The surface covered by the binder was a patch of strands and adjoining loops on the sporulation protein YqfC from Lactonifactor, where tyrosines and isoleucines lay beside acidic side chains. The binder was a nanobody of 126 residues. Nothing was assayed: every structure and every effect on binding was a model's prediction.

The target sequence, possibly just one domain: MKHKKPKKLAGDIVNTLQIPRDLAYRDVVVTIVGSSELYIENYKSILEYEDWGILVQTKKGKIRVEGRNLKIEYYTSEEMKIQGCILHVYHE

The starting nanobody: QVQLVESGGGLVQAGGSLRLSCAVSGRSIRFIVMGWFRQAPGKEREFVAGIDLITGSTYVADSAKGRFTISRDNAKNSVYLQMDSLKPEDTALYYCAADLKPVDEIEEDEDFYAYWGQGTQVTVSS

The predicted pose of the binder on its target:
């Protein structure tokens, strides 16, 4: 049985450096590059994953990505890349 | 409605092989992780093997390492468990499980998985 590591103490970093507040408070960050690439940082879980739509749970709500031929190209614990035809991105 | 449907179970002699399949039917939902669990009579359900459908990473439990191989066919939305060198202690009901949650490592805890098949029986005779 695996055990997840304890969370790092991000508060000390905020007090000593001028870092983006979205990283310090773990707000979701969505970056759109062109019309075909979308990155989501600081997500919690994926609620729906279909070629026309991806729904992601965040700390303060949900982000819906709508489009065509959507797929998750890669993900890590903090970030995912969605590729496809990006049509709409909104809070749900 | 999404269903996980296992197939390929049966009766086999020790030393033999079986290939289990798990297919996703119904909606066009895409899973991120899929795995196999098994439950022998009188025992708790235990993790056997898992695969991340995006990265292709796999993990096989120690009891099956070197004998079982998990693989995927994303075009068919299916996962396979190739079981070689079967032993009587491999006798169990084998369940396919899946989830949408991304992972750092393949998760062995059955509570991680929200979607389950009904199981396929594997019986290995002496």

Numbering ran sequentially along each chain, with no antibody scheme. Every swap was made in the binder, on the running best.

Following p.Pro102Leu in round one, the binder was predicted to bind more weakly. This CDR3 proline had rested on the target's Ile46 and Tyr75, and with leucine the complex could not be placed reliably. Perhaps the longer side chain fitted less easily, and proline stayed.

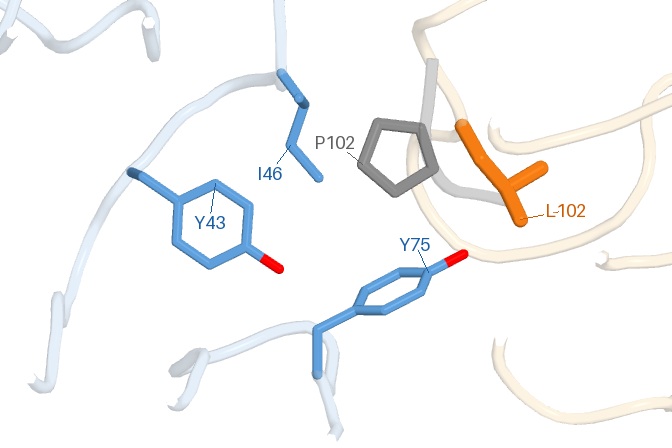
Here is p.Pro102Leu beside target Tyr43, Ile46 and Tyr75, with the old side chain gray, the new one orange and target residues blue. Here and below, any dashes link polar atoms that lie close in one sampled model; a bond that most other predictions lack is treated as absent in the text.

In round two, the p.Leu100Trp form was expected to grip less tightly. Leu100, also in CDR3, had only grazed the target strand from Ile46 to Tyr49. Tryptophan left the arrangement uncertain, so light contact did not necessarily mean spare room.

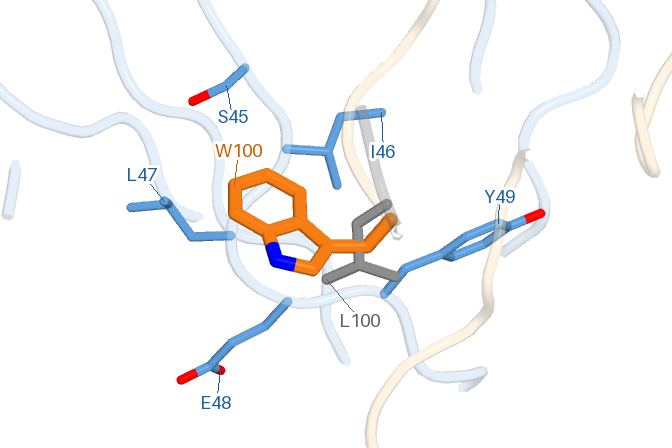
The p.Leu100Trp variant is laid onto the earlier pose, along target Ser45 to Tyr49.

Round three assessed p.Ser28Asn, whose predicted binding was stronger than that of the running best. In CDR1, serine had leaned on target Trp52, whereas asparagine just brushed Tyr49, Glu50 and Asp51. The binder's Arg30 gave up its packing on Asp51 and a hydrogen bond to the target's Leu70 backbone, but formed a salt bridge with Asp51. That charge pairing may explain the gain, and Asn28 was kept.

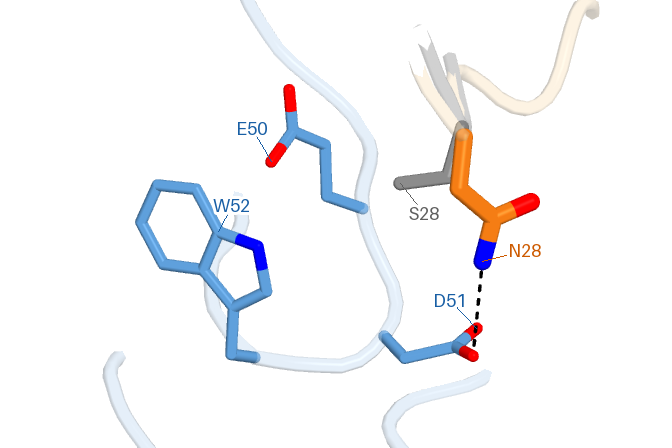
The swap p.Ser28Asn appears with target Glu50, Asp51 and Trp52.

With p.Arg30Lys, p.Thr55Val and p.Leu100Arg in round four, binding was expected to fall sharply. Arg30 had made a backbone-to-backbone hydrogen bond with target Tyr49 and bridged to Asp51, despite the like charge of Lys71 nearby. Thr55 in CDR2 and Leu100 had been marginal contacts. No trustworthy complex emerged, and the blame could not be divided.

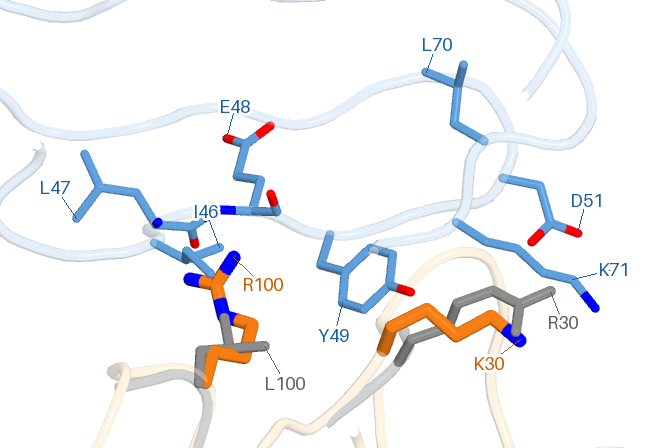
Overlaid on the earlier pose, p.Arg30Lys and p.Leu100Arg appear with target Ile46 to Tyr49, Asp51 and Lys71.

Following p.Ile29Leu, p.Ile54Val and p.Pro102Thr in round five, modelled binding was stronger. Position 29 went from packing on target Glu50 to skimming Tyr49 and Glu50. Valine in CDR2 preserved isoleucine's contacts with target Ile72, Tyr74 and Tyr75, while threonine kept Tyr75 but lost proline's contacts with Tyr43 and Ile46. These thinner contacts did not explain the improvement, and the swaps went forward together.

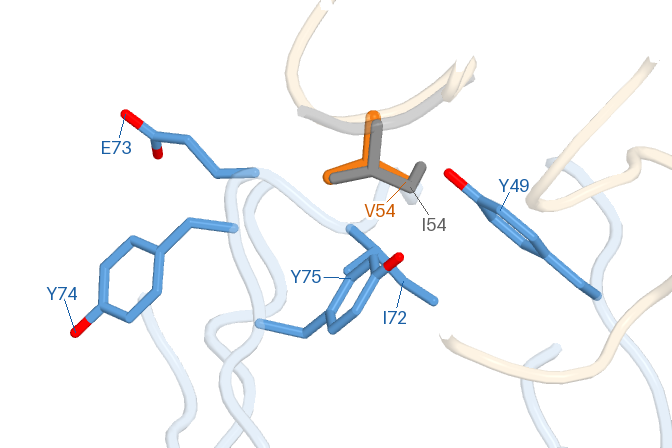
The swap p.Ile54Val is shown with target Tyr49 and Ile72 to Tyr75.

In round six, the p.Leu29Thr form was predicted to grip more tightly. Threonine hardly touched target Tyr49 and Glu50, just like leucine, but the binder's Thr102 now settled against Tyr43. A small polar residue may have suited this acidic edge, and it was retained.

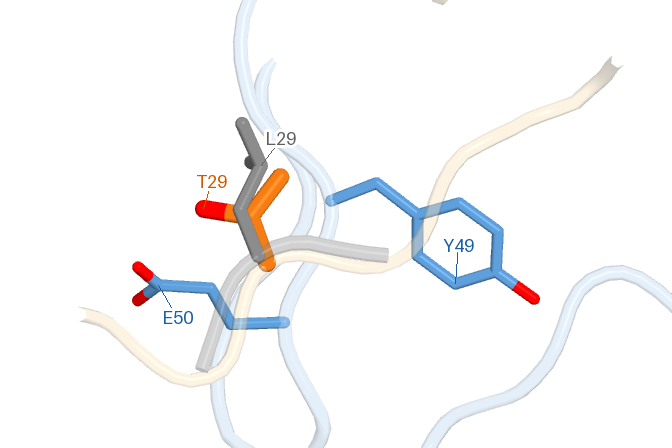
The swap p.Leu29Thr sits beside target Tyr49 and Glu50.

Round seven turned to p.Ile32Trp, and computed binding was far weaker than that of the running best. Ile32 of CDR1 had nestled among target Ile46, Tyr49 and Tyr75. Tryptophan gave no dependable placement, plausibly because its double ring overfilled that hydrophobic spot.

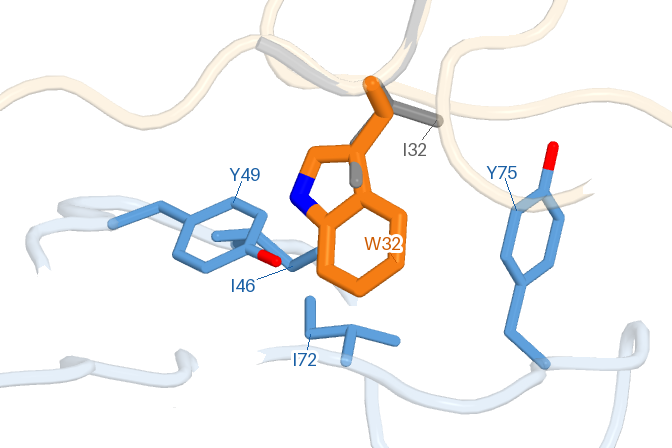
On the earlier pose, p.Ile32Trp is drawn with target Ile46, Tyr49, Ile72 and Tyr75.

With p.Ile32Phe in round eight, binding was expected to decrease steeply. Even a smaller ring left the complex unresolved, suggesting that isoleucine's compact, branched shape mattered as well as its hydrophobicity.

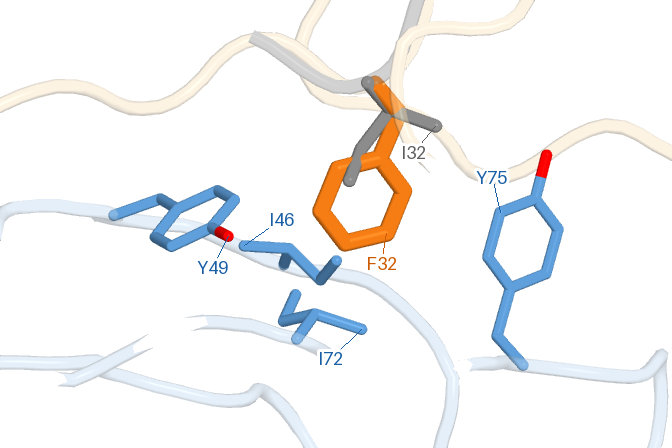
The p.Ile32Phe variant is superimposed on the earlier pose, near target Ile46, Tyr49, Ile72 and Tyr75.

Following p.Thr102Phe in round nine, predicted binding was much weaker. Threonine had lain against target Tyr43 and Tyr75, but phenylalanine yielded no convincing fit. As with the earlier leucine, bulk seemed unwelcome here.

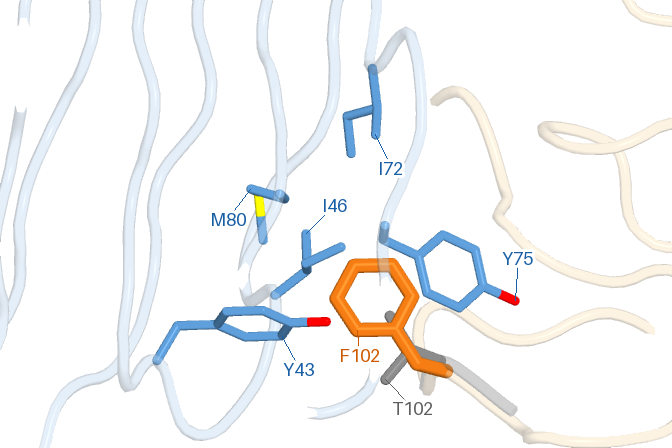
Set on the earlier pose, p.Thr102Phe appears with target Tyr43, Ile46, Tyr75 and Met80.

In round ten, the form carrying p.Arg30Val, p.Ile32Trp and p.Val103Phe was expected to grip far less tightly. Valine could not replace Arg30's salt bridge to target Asp51, and Val103 in CDR3 had made a backbone hydrogen bond to target Tyr75. The docking was uncertain, but Trp32 had been damaging alone, so little could be learned about its companions.

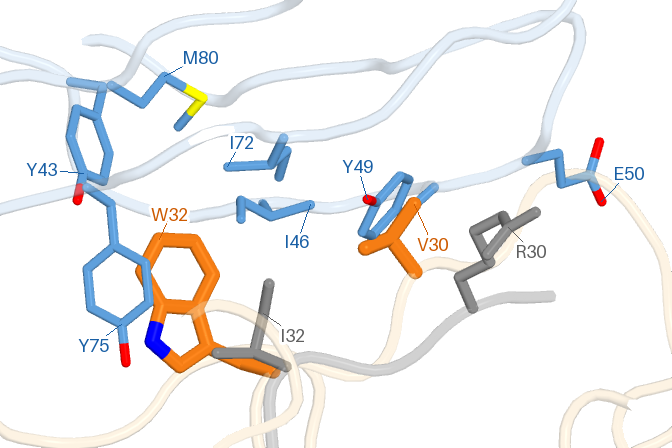
The swaps p.Ile32Trp and p.Arg30Val are mapped onto the earlier pose, near target Ile46, Tyr49, Glu50 and Tyr75.

Round eleven assessed p.Asp52Leu, whose modelled binding was far stronger than that of the running best. This CDR2 aspartate had packed against and hydrogen-bonded to target Tyr75, which leucine scarcely reached, and the binder's Val54 lost touch with Tyr74. However, the binder's Arg27 gained a salt bridge to Glu48, while Thr102 gained a hydrogen bond to Tyr43 and packing on Ile46. Removing a charge beside a hydrophobic patch may have let the loops seat better. Leu52 joined the running best.

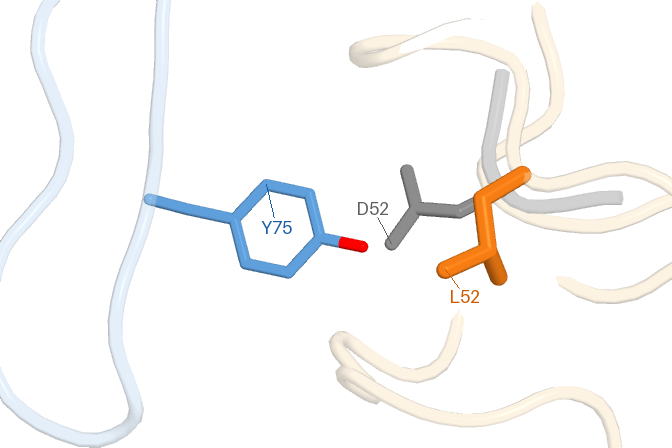
The swap p.Asp52Leu is shown next to target Tyr75.

When p.Ile32Trp returned on this new background in round twelve, binding was expected to drop heavily. Isoleucine had still been lodged against target Ile46, Tyr49 and Tyr75, and tryptophan again gave no credible complex. The gains elsewhere had apparently made no room for it.

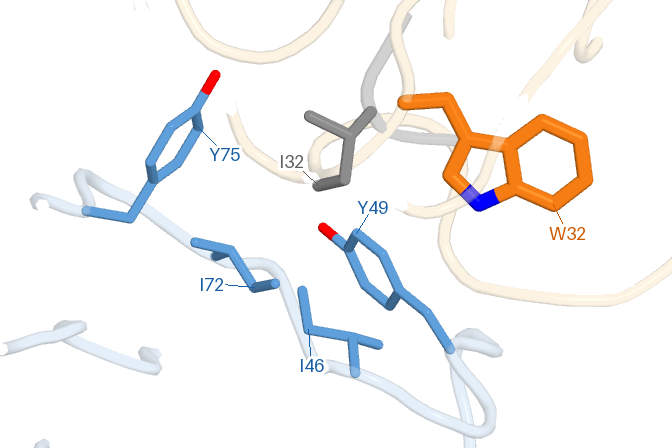
Placed on the preceding pose, p.Ile32Trp faces target Ile46, Tyr49, Ile72 and Tyr75.

Following p.Arg30Tyr in round thirteen, the binder was predicted to bind much more weakly, and its position became unclear. Tyrosine could in principle keep the backbone bond and packing with target Tyr49, but had no positive charge for Asp51. Since Lys30 had been part of a losing combination, though, charge alone might not suffice.

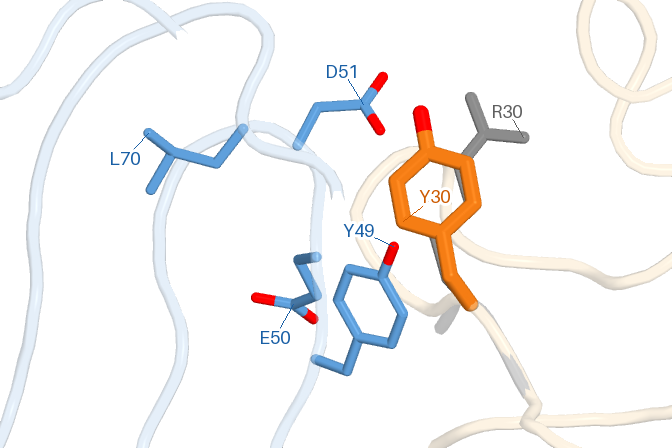
The p.Arg30Tyr variant is laid over the earlier pose, with target Tyr49, Glu50, Asp51 and Leu70.

In round fourteen, the form with p.Arg27Gln, p.Thr29Ile and p.Val54Thr had a far looser predicted grip. Arg27 in CDR1 had paired with target Glu48 and Glu50, Thr29 had been peripheral, and Val54 had covered Ile72 and Tyr75. No reliable structure resulted. Lost charge and added polarity on a hydrophobic surface were both plausible causes.

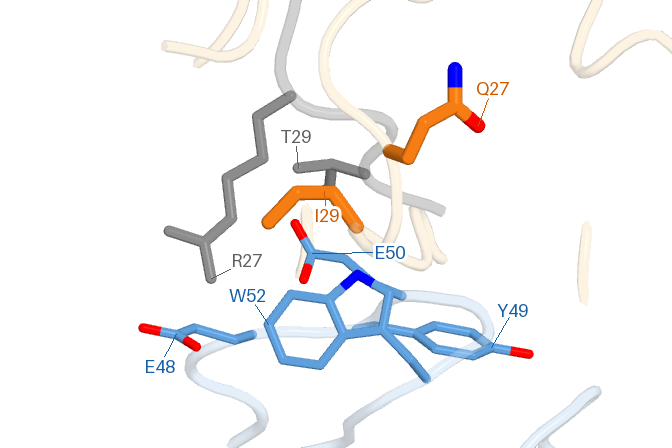
Projected onto the earlier pose, p.Thr29Ile and p.Arg27Gln appear with target Glu48, Tyr49, Glu50 and Trp52.

Round fifteen combined p.Arg30Tyr, p.Ile32Asp and p.Leu52Trp, and computed binding was far below that of the running best. The swaps removed the partner of target Asp51, put a charge in Ile32's hydrophobic site and added bulk near target Tyr75. The binding mode was left in doubt, although Tyr30 alone had already done as much.

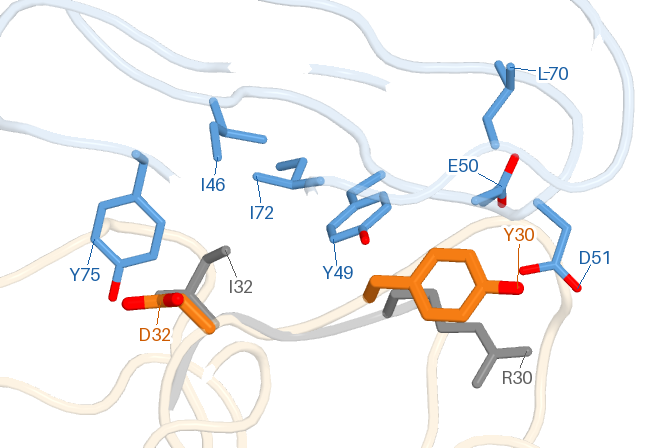
The swaps p.Arg30Tyr and p.Ile32Asp are overlaid on the earlier pose, near target Ile46, Tyr49, Asp51 and Tyr75.

With p.Arg27Lys, p.Arg30Met and p.Val54Trp in round sixteen, binding was expected to decline greatly. Both arginines facing the target's acids were replaced, one by a neutral residue, and a large ring took valine's place against Ile72 and Tyr75. The model found no firm placement, and no swap could be singled out.

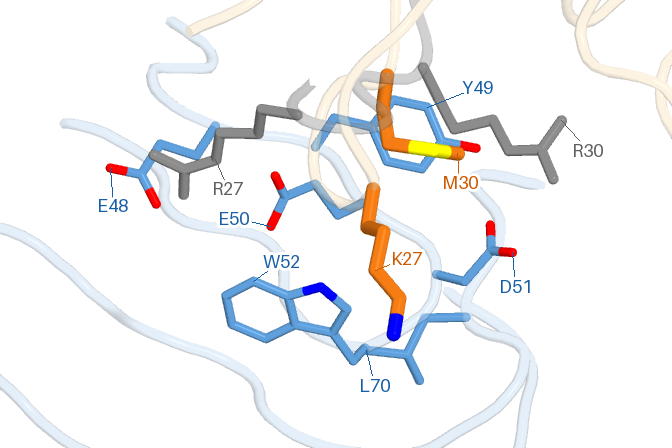
On the earlier pose, p.Arg30Met and p.Arg27Lys are drawn with target Glu48 to Trp52.

Following p.Thr102Leu in round seventeen, predicted binding was weaker. Leucine kept threonine's packing on target Tyr43, Ile46 and Tyr75, but lost the hydrogen bond to Tyr43. That suggested a real contribution from the hydroxyl, and threonine stayed.

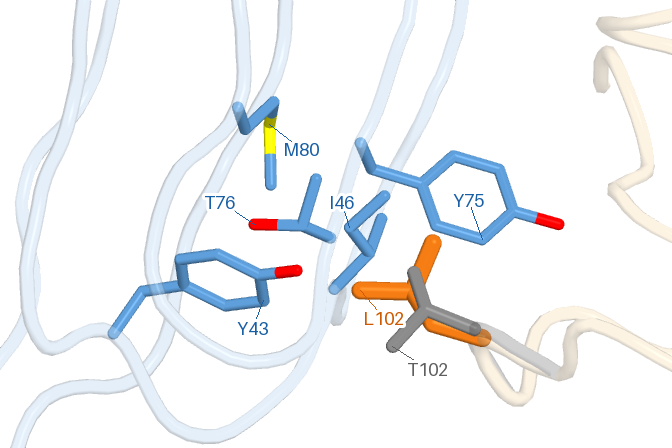
The swap p.Thr102Leu is shown with target Tyr43, Ile46, Tyr75, Thr76 and Met80.

The best design overall came from round eleven, and carried p.Ser28Asn, p.Ile29Thr, p.Asp52Leu, p.Ile54Val and p.Pro102Thr. Its interface was modelled with confidence, and its predicted binding was far stronger than at the start.

Its sequence: QVQLVESGGGLVQAGGSLRLSCAVSGRNTRFIVMGWFRQAPGKEREFVAGILLVTGSTYVADSAKGRFTISRDNAKNSVYLQMDSLKPEDTALYYCAADLKTVDEIEEDEDFYAYWGQGTQVTVSS

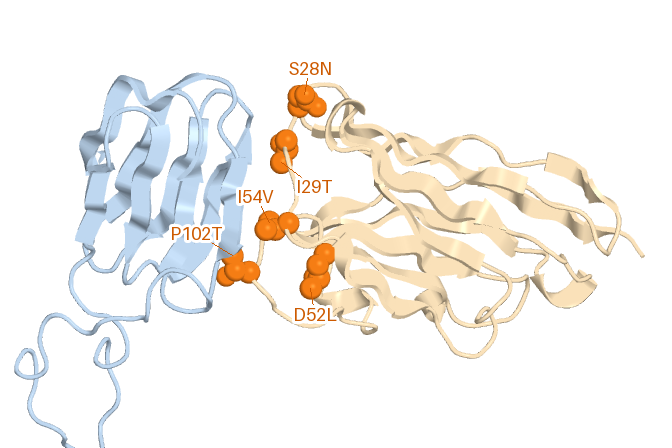
The whole final complex is shown with the target pale blue, the binder pale orange and side chains that differ from the start as orange spheres.

So what did this target want? On its hydrophobic patch, the predictions favored compact binder side chains: Ile32 against Ile46, Tyr49 and Tyr75, and Val54 against Ile72 and Tyr75. They favored threonine at binder position 102, small enough to pack and able to hydrogen-bond to Tyr43, with Leu100 on Ile46 and Val103 making its backbone bond to Tyr75.

Along the target's acidic edge, they favored keeping Arg27 for Glu48 and Glu50, and Arg30 for Asp51 and the backbone pairing with Tyr49, although Arg27 was never changed alone. At the binder's margins, they preferred polar Asn28 and Thr29, and leucine over aspartate at 52. What they disfavored most consistently was losing Arg30 or putting aromatic bulk at binder positions 32, 100 and 102.